# Tuning an antibody against a Tenacibaculum HPt domain

The starting design is an antibody Fv lying across a mostly helical face of its target, an HPt domain-containing protein from Tenacibaculum. VH sets aromatic side chains against a hydrophobic patch, while VL meets neighbouring helices through packing and salt bridges.

Target sequence: MKKLPDLSKFDEICDNDADFKNQMINILKKEFPNEQKLFYESFEAKKYKETAEIVHKLKHKVNLLNLEDGYLLASEFEKKLLNGSIELSDDFIDILTKIEQFLKKI

Starting design: VH: EVQLVQSGAEVKKPGESLKISCKGSGYTFTEFWIGWVRQMPGKGLEWMGIIYPEYSVIRYSPSFQGQVTISADKSITTAYLQWSSLKASDTAMYYCARSDGAIAFDYWGQGTLVTVSS VL: DIVMTQTPLSSPVTLGQPASISCRSSQSLQPGKPPVKLSWLQQRPGQPPRLLIYDNTYRASGVPDRFSGSGAGTDFTLKISRVEAEDVGVYYCMQDRKYPYTFGGGTKVEIK

The predicted pose of the binder on its target:
Amino acid sequence: MKKLPDLSKFDEICDNDADFKNQMINILKKEFPNEQKLFYESFEAKKYKETAEIVHKLKHKVNLLNLEDGYLLASEFEKKLLNGSIELSDDFIDILTKIEQFLKKI
Amino acid sequence: EVQLVQSGAEVKKPGESLKISCKGSGYTFTEFWIGWVRQMPGKGLEWMGIIYPEYSVIRYSPSFQGQVTISADKSITTAYLQWSSLKASDTAMYYCARSDGAIAFDYWGQGTLVTVSS
Amino acid sequence: DIVMTQTPLSSPVTLGQPASISCRSSQSLQPGKPPVKLSWLQQRPGQPPRLLIYDNTYRASGVPDRFSGSGAGTDFTLKISRVEAEDVGVYYCMQDRKYPYTFGGGTKVEIK
């Protein structure tokens, strides 16, 4: 994915309420590391139904960080996992790495 | 099985206080938002606001800001909707519904009928 | 606030025939690519609302495939391919693109 994460979607969703925006960003920063950890644990254990549930949660954070193509990819990866396929896993992991790096900067 | 069980119907007089509840079960309560929706008799649905119980992050609809209080007690997996002084115009069905932050309102409570009359 | 307008207000339908419900938003619900933050809800008589469709086109768990959502931008449609007696009720669209979340006024589907 070429696009990098940004916070512009929070301005739109939160209707210019800066305090609420900061609260939502803080939720994302607190929850993403554990969800990422759970993704790797379930994926490495080949528990693909559980992995798909975690991808479902993560893809909405991908959307909140304005990664439209990443959201589409995550949606397809979720479907692949429910069918027992790991196709797109490397692409999805690349998205998670970009988000991790972005959240460290902010 | 995901369930949202609401407190029972209420008959109140104008000026009285009221707190109704929505208990979540069958899922990890602190991972989801709980929203409140009003339906006045014979009318459509109105979003009142939403809470993320883990951190008590709350957003109200402008139409309901200052009119109600949304809260939660995560230790008993329960969200609340509260009035300090009811009006006759508060007569309605009130629903709670959960959201994972992306899919709005995938499960709904059974509703709490609130009747406010002299 | 994003205003959601539904048409028709009432849709009397013969059993086994299709029904189509329109929802129009005052602002684009997806001004580029997915997700399209639009949901469809069903409220049967005397029951709470039930999620049918989320993100415009995805059926919720347990929803029969005779229900489908489509559309883009500001114009959205819920279709019921073959109306059954259990489909009687009021259908609402809802946007969750931005706060405050807003509902359409509802469309009553009834058997004629």

Every structure and outcome here is a computed prediction, and real binding may differ. Numbering is sequential along each chain. Antibody residues carry a VH or VL label, and unlabelled residues are the target's. Each mutant is built on and compared with the working design, the best so far.

## VH E31D/Y52R/A102H

Problem: VH E31 pairs with K57, VH Y52 touches I27 and hydrogen-bonds to target E31, and VH A102 rests against H60. What happens with aspartate, arginine and histidine in their places?

Solution: Predicted affinity rises, and this becomes the working design. The K57 and H60 contacts persist, VH R52 forms a salt bridge with target E31, VH Y55 also bonds to that glutamate, and VH W33 reaches M24. No single swap can take the credit.

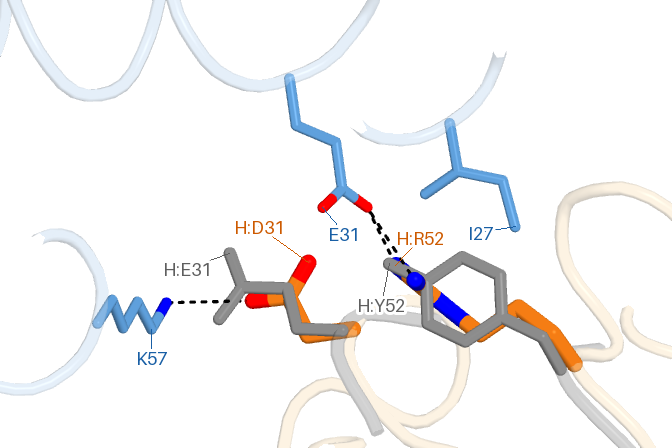
VH Y52R/E31D beside target I27, E31 and K57, with old side chains gray, new ones orange and target residues blue. These views use one predicted model apiece and draw its polar contacts as dashes; the text counts only contacts that most of the models share.

## VL P34G

Problem: VL P34 leans on L72. What does a flexible glycine do here?

Solution: Predicted affinity holds steady, and the swap is set aside. Glycine only grazes K9, N63 and E68, while VL K33 gains a backbone hydrogen bond with E68. This proline seems dispensable.

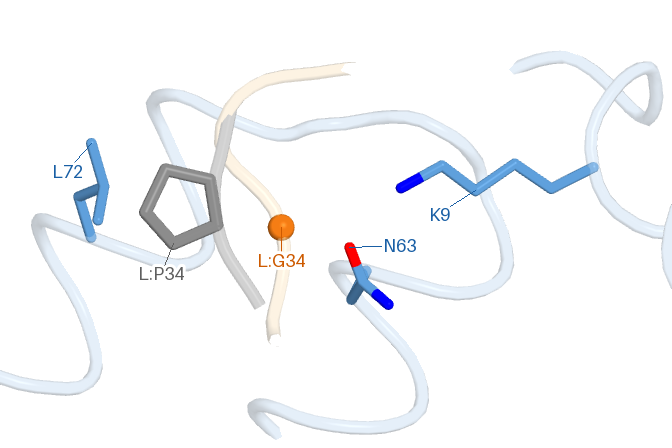
VL P34G near target K9, N63 and L72.

## VH Y55L/V57L and VL P35W

Problem: VH Y55 contacts target I27, K30 and E31, VH V57 covers F20, Q23 and I27, and VL P35 meets N63 and Y71. How do two leucines and a tryptophan compare?

Solution: Predicted affinity falls sharply. No reliable pose emerges, so contacts cannot show which swap is responsible.

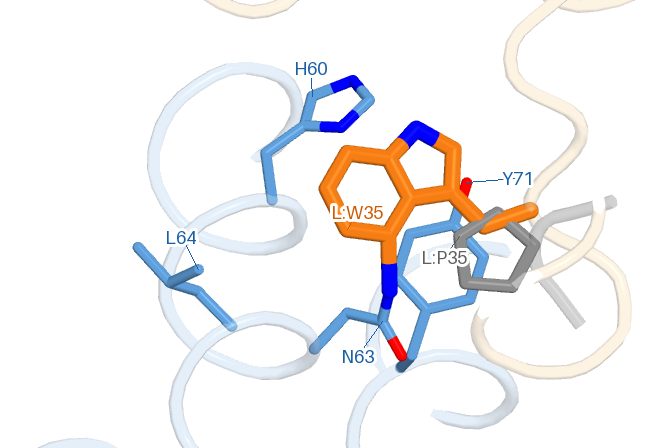
VL P35W with target H60, N63, L64 and Y71.

## VL K98I

Problem: VL K98 touches I13 and pairs with D15. What follows when isoleucine removes the charge?

Solution: Predicted affinity is about the same, so lysine stays. Isoleucine lies against E12 and D15, suggesting that the salt bridge is replaceable.

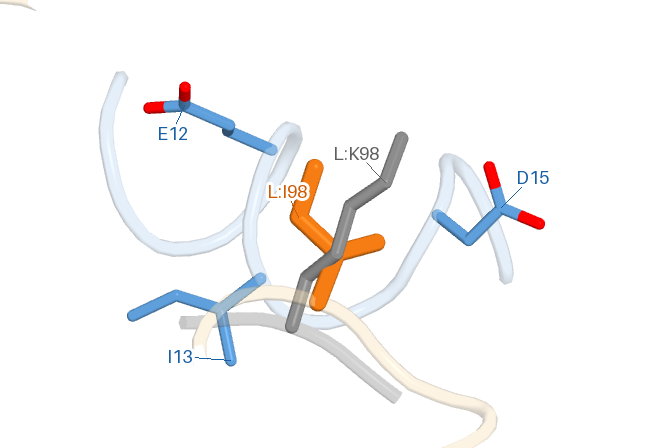
VL K98I beside target E12, I13 and D15.

## VH R52Y and VL P31D/P34G

Problem: VH R52 pairs with target E31, VL P31 skims E12, and VL P34 touches L72. What do tyrosine, aspartate and glycine bring?

Solution: Predicted affinity rises, and all three swaps are carried forward. VH Y52 lies against I27 and hydrogen-bonds to target K30 and E31. VH T30 and VH E54 also engage K30, and VH D31 switches to it from K57. VL D31 pairs with K9, despite the nearby negative charges of E12 and E68. Since glycine alone changes little, the other swaps probably supply the gain.

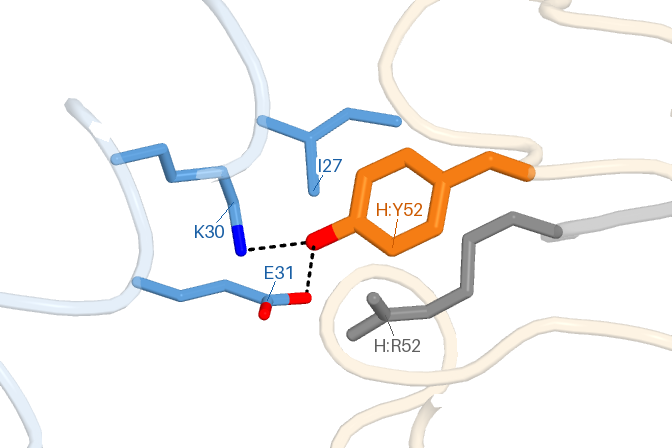
VH R52Y with target I27, K30 and E31.

## VH R59V and VL K33Y/P35L

Problem: VH R59 and VL K33 form salt bridges with D17 and D69 respectively, and VL P35 nestles against H60, N63 and Y71. How do more hydrophobic replacements fare?

Solution: There is a large fall in predicted affinity, with no dependable pose. Removing the charges may matter, but so may replacing the proline.

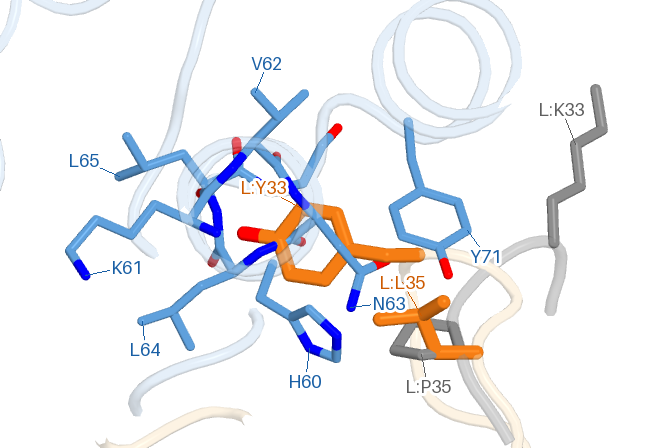
VL K33Y/P35L overlaid on the working design's pose, near target H60, N63 and Y71.

## VH D31S/V57Y/H102D

Problem: VH D31 pairs with K30, VH V57 covers F20, Q23 and I27, and VH H102 touches H60. What changes with serine, tyrosine and aspartate?

Solution: Predicted affinity hardly moves, and the working design stands. Serine hydrogen-bonds to K30, tyrosine trades F20 for a hydrogen bond to N26, and aspartate still meets H60. These exchanges may balance out.

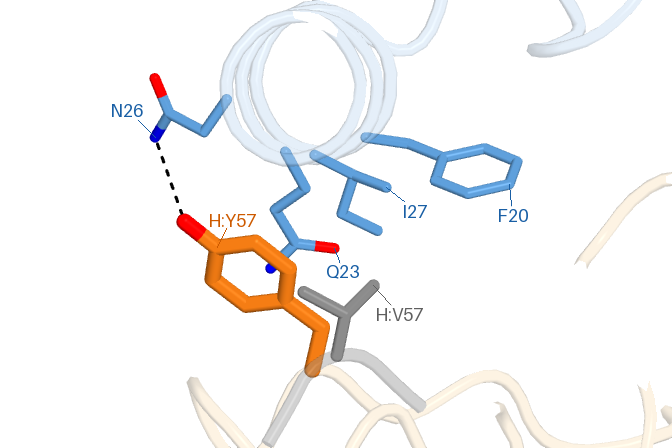
VH V57Y among target F20, Q23, N26 and I27.

## VH D31G and VL G34A/P35Y

Problem: VH D31 pairs with K30, VL G34 brushes N63 and Y71, and VL P35 contacts both of those plus H60. Where do glycine, alanine and tyrosine lead?

Solution: Predicted affinity falls. Both new VL residues sit against N63 and Y71, and the tyrosine hydrogen-bonds to H60, but the VH network around K30 largely dissolves. Either that loss or the missing proline could be responsible.

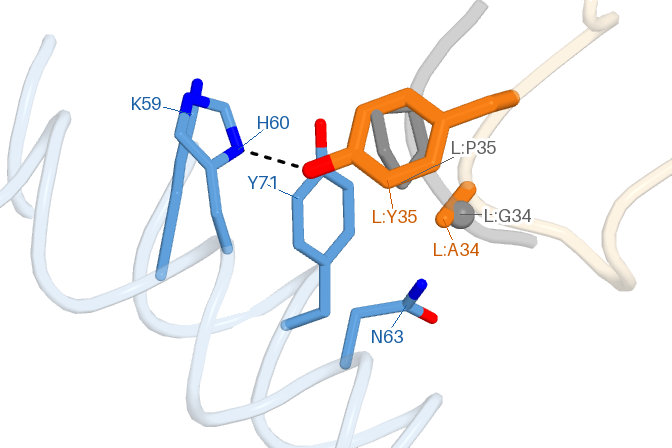
VL P35Y/G34A beside target K59, H60, N63 and Y71.

## VL P35L

Problem: What if VL P35, against H60, N63 and Y71, becomes leucine with nothing else changed?

Solution: Predicted affinity falls steeply, and the antibody cannot be placed with confidence. Size alone seems an unlikely cause, since the mutant carrying the larger tyrosine keeps a pose. Proline's rigid ring may shape the loop to fit this surface.

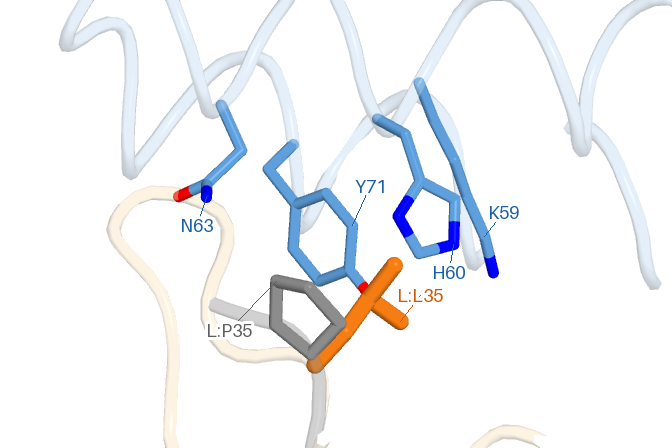
VL P35L overlaid on the working design's pose, with target K59, H60, N63 and Y71.

## VH Y55D

Problem: VH Y55 lies along N26, I27 and K30. How does a negative charge compare with an aromatic ring?

Solution: Predicted affinity falls a long way. Aspartate forms a salt bridge with K30, but the ring's packing disappears, and VH T30, VH D31 and VH Y52 lose their bonds to that lysine. A charge pair apparently cannot replace the broad contact.

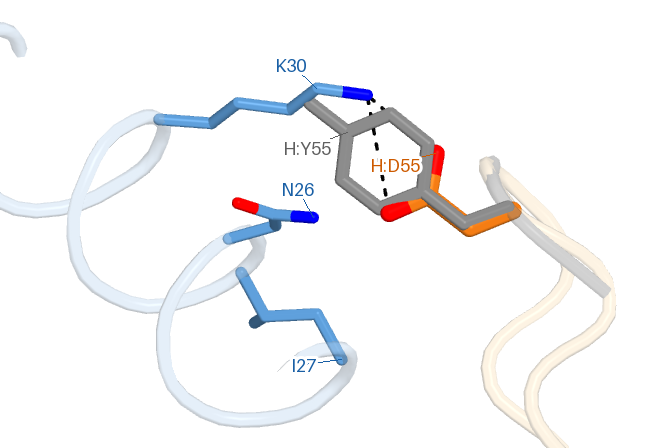
VH Y55D near target N26, I27 and K30.

## VH D31E/H102P and VL K33N

Problem: VH D31 pairs with K30, VH H102 meets H60, and VL K33 touches E68 and L72 while pairing with D69. What do glutamate, proline and asparagine do?

Solution: Predicted affinity stays level, and none is adopted. Glutamate only grazes the target, proline keeps H60, and asparagine keeps L72. The D69 salt bridge and several bonds to K30 vanish, so they appear nonessential, at least in this combination.

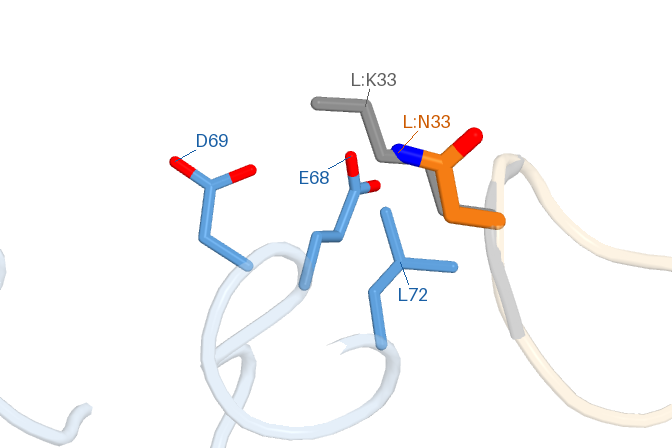
VL K33N beside target E68, D69 and L72.

## VH Y55D and VL K33N/R97K

Problem: VH Y55 covers N26, I27 and K30, while VL K33 pairs with D69 and VL R97 with E12. How do these swaps behave together?

Solution: Predicted affinity falls heavily. VL K97 preserves the E12 salt bridge, VL N33 contacts E68 and L72, and VH D55 again pairs with K30 as its neighbours let go. Losing the tyrosine is the likely cause, given its effect alone.

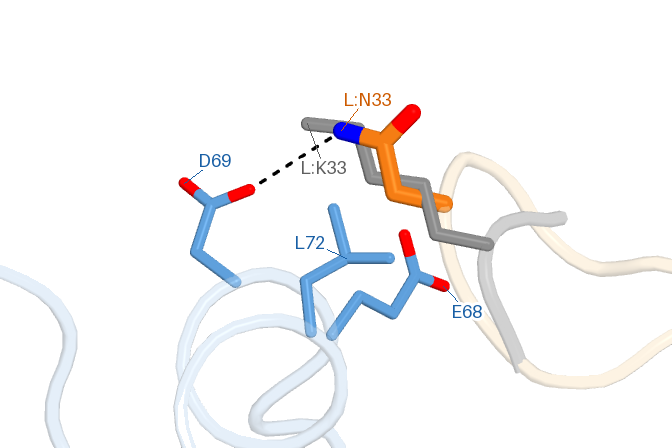
VL K33N with target E68, D69 and L72.

## VH H102A

Problem: VH H102 rests on H60. What comes of trimming it back to alanine?

Solution: Predicted affinity rises, and alanine joins the working design. It touches K57 as well as H60, perhaps because a methyl group lets the loop settle closer to the helix.

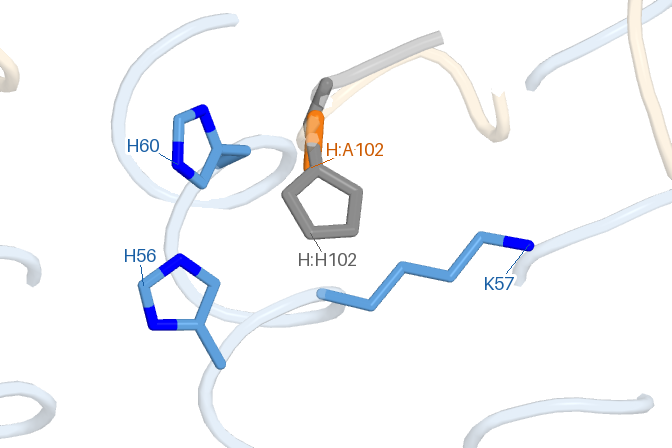
VH H102A near target H56, K57 and H60.

## VL D55N

Problem: VL D55 hydrogen-bonds to H56 and H60. Does the similarly shaped but neutral asparagine make a difference?

Solution: Predicted affinity falls. Both hydrogen bonds survive, so the contacts alone do not explain it. A negative charge may better suit these histidines and the lysines around them.

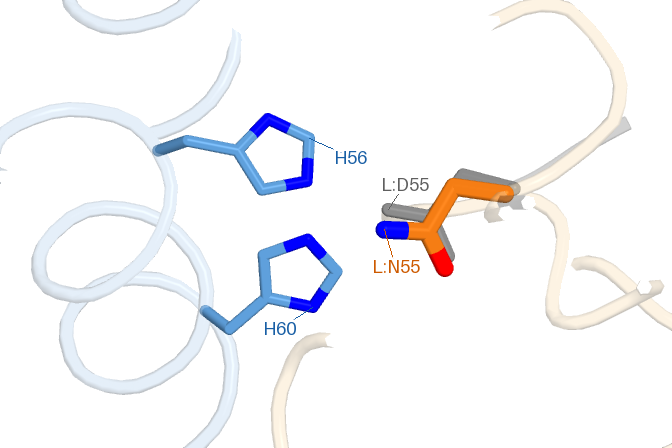
VL D55N beside target H56 and H60.

## VH R59T and VL G34T/D55M

Problem: VH R59 contacts D17 and F20, VL G34 skims N63 and Y71, and VL D55 bonds to H56 and H60. What is the effect of two threonines and a methionine?

Solution: Predicted affinity falls markedly, leaving no trustworthy pose. Lost charges on both chains are plausible causes, though the swaps cannot be separated.

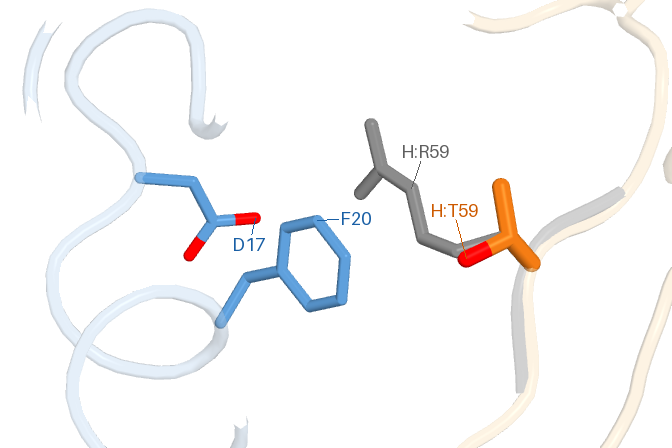
VH R59T overlaid on the working design's pose, near target D17 and F20.

## VL K37E/D55R/Y58H

Problem: VL K37 bonds to H60, VL D55 to H56 and H60, and VL Y58 to K59 while touching H56. How do two charge reversals and a histidine play out?

Solution: The fall in predicted affinity is large, and the pose is uncertain. Arginine may be unwelcome beside this basic stretch, but the other swaps could contribute.

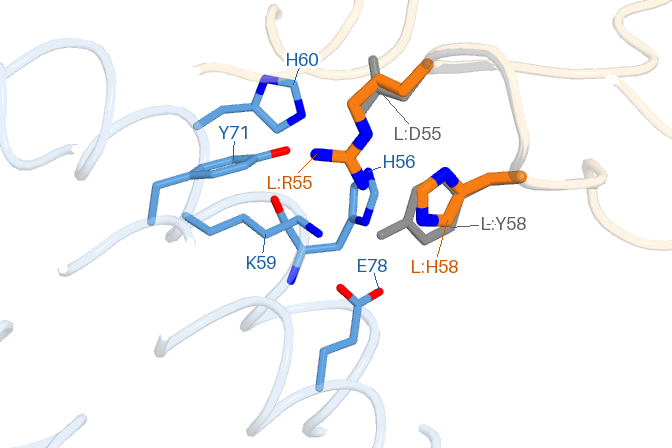
VL D55R/Y58H overlaid on the working design's pose, with target H56, K59, H60, Y71 and E78.

## VH E31D and VL P31D/P34G

These are the net swaps in the best design overall, whose predicted affinity is far above that of the start.

Final design: VH: EVQLVQSGAEVKKPGESLKISCKGSGYTFTDFWIGWVRQMPGKGLEWMGIIYPEYSVIRYSPSFQGQVTISADKSITTAYLQWSSLKASDTAMYYCARSDGAIAFDYWGQGTLVTVSS VL: DIVMTQTPLSSPVTLGQPASISCRSSQSLQDGKGPVKLSWLQQRPGQPPRLLIYDNTYRASGVPDRFSGSGAGTDFTLKISRVEAEDVGVYYCMQDRKYPYTFGGGTKVEIK

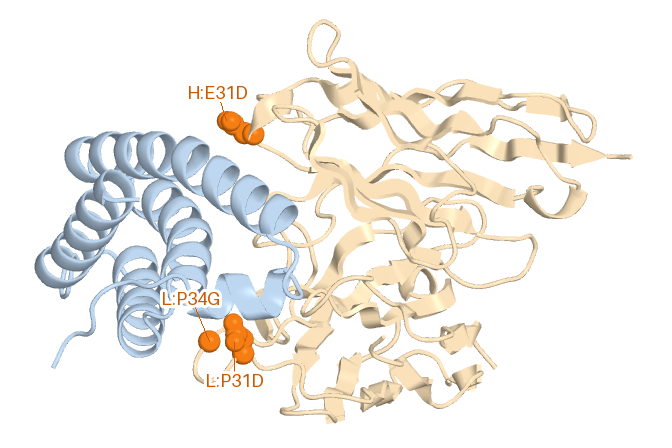
The final complex, with the target pale blue, the antibody pale orange and side chains that differ from the start as orange spheres.

## What this target wants

The predictions favor aromatic and hydrophobic cover along the helix from F20 to target E31, supplied by VH W33, VH Y52, VH Y55 and VH V57. Single swaps make the clearest case for tyrosine at VH 55, proline at VL 35 against H60, N63 and Y71, aspartate at VL 55 facing H56 and H60, and a small alanine at VH 102.

Around these, the preferred model matches charges: VH D31 with K30, VH R59 with D17, VL D31 with K9 and VL R97 with E12. Their individual worth is less certain, and VL 34 and VL 98 tolerate some change.

The predictions argue against replacing VL P35, neutralizing VL D55, putting histidine at VH 102, or trading the ring of VH Y55 for a salt bridge.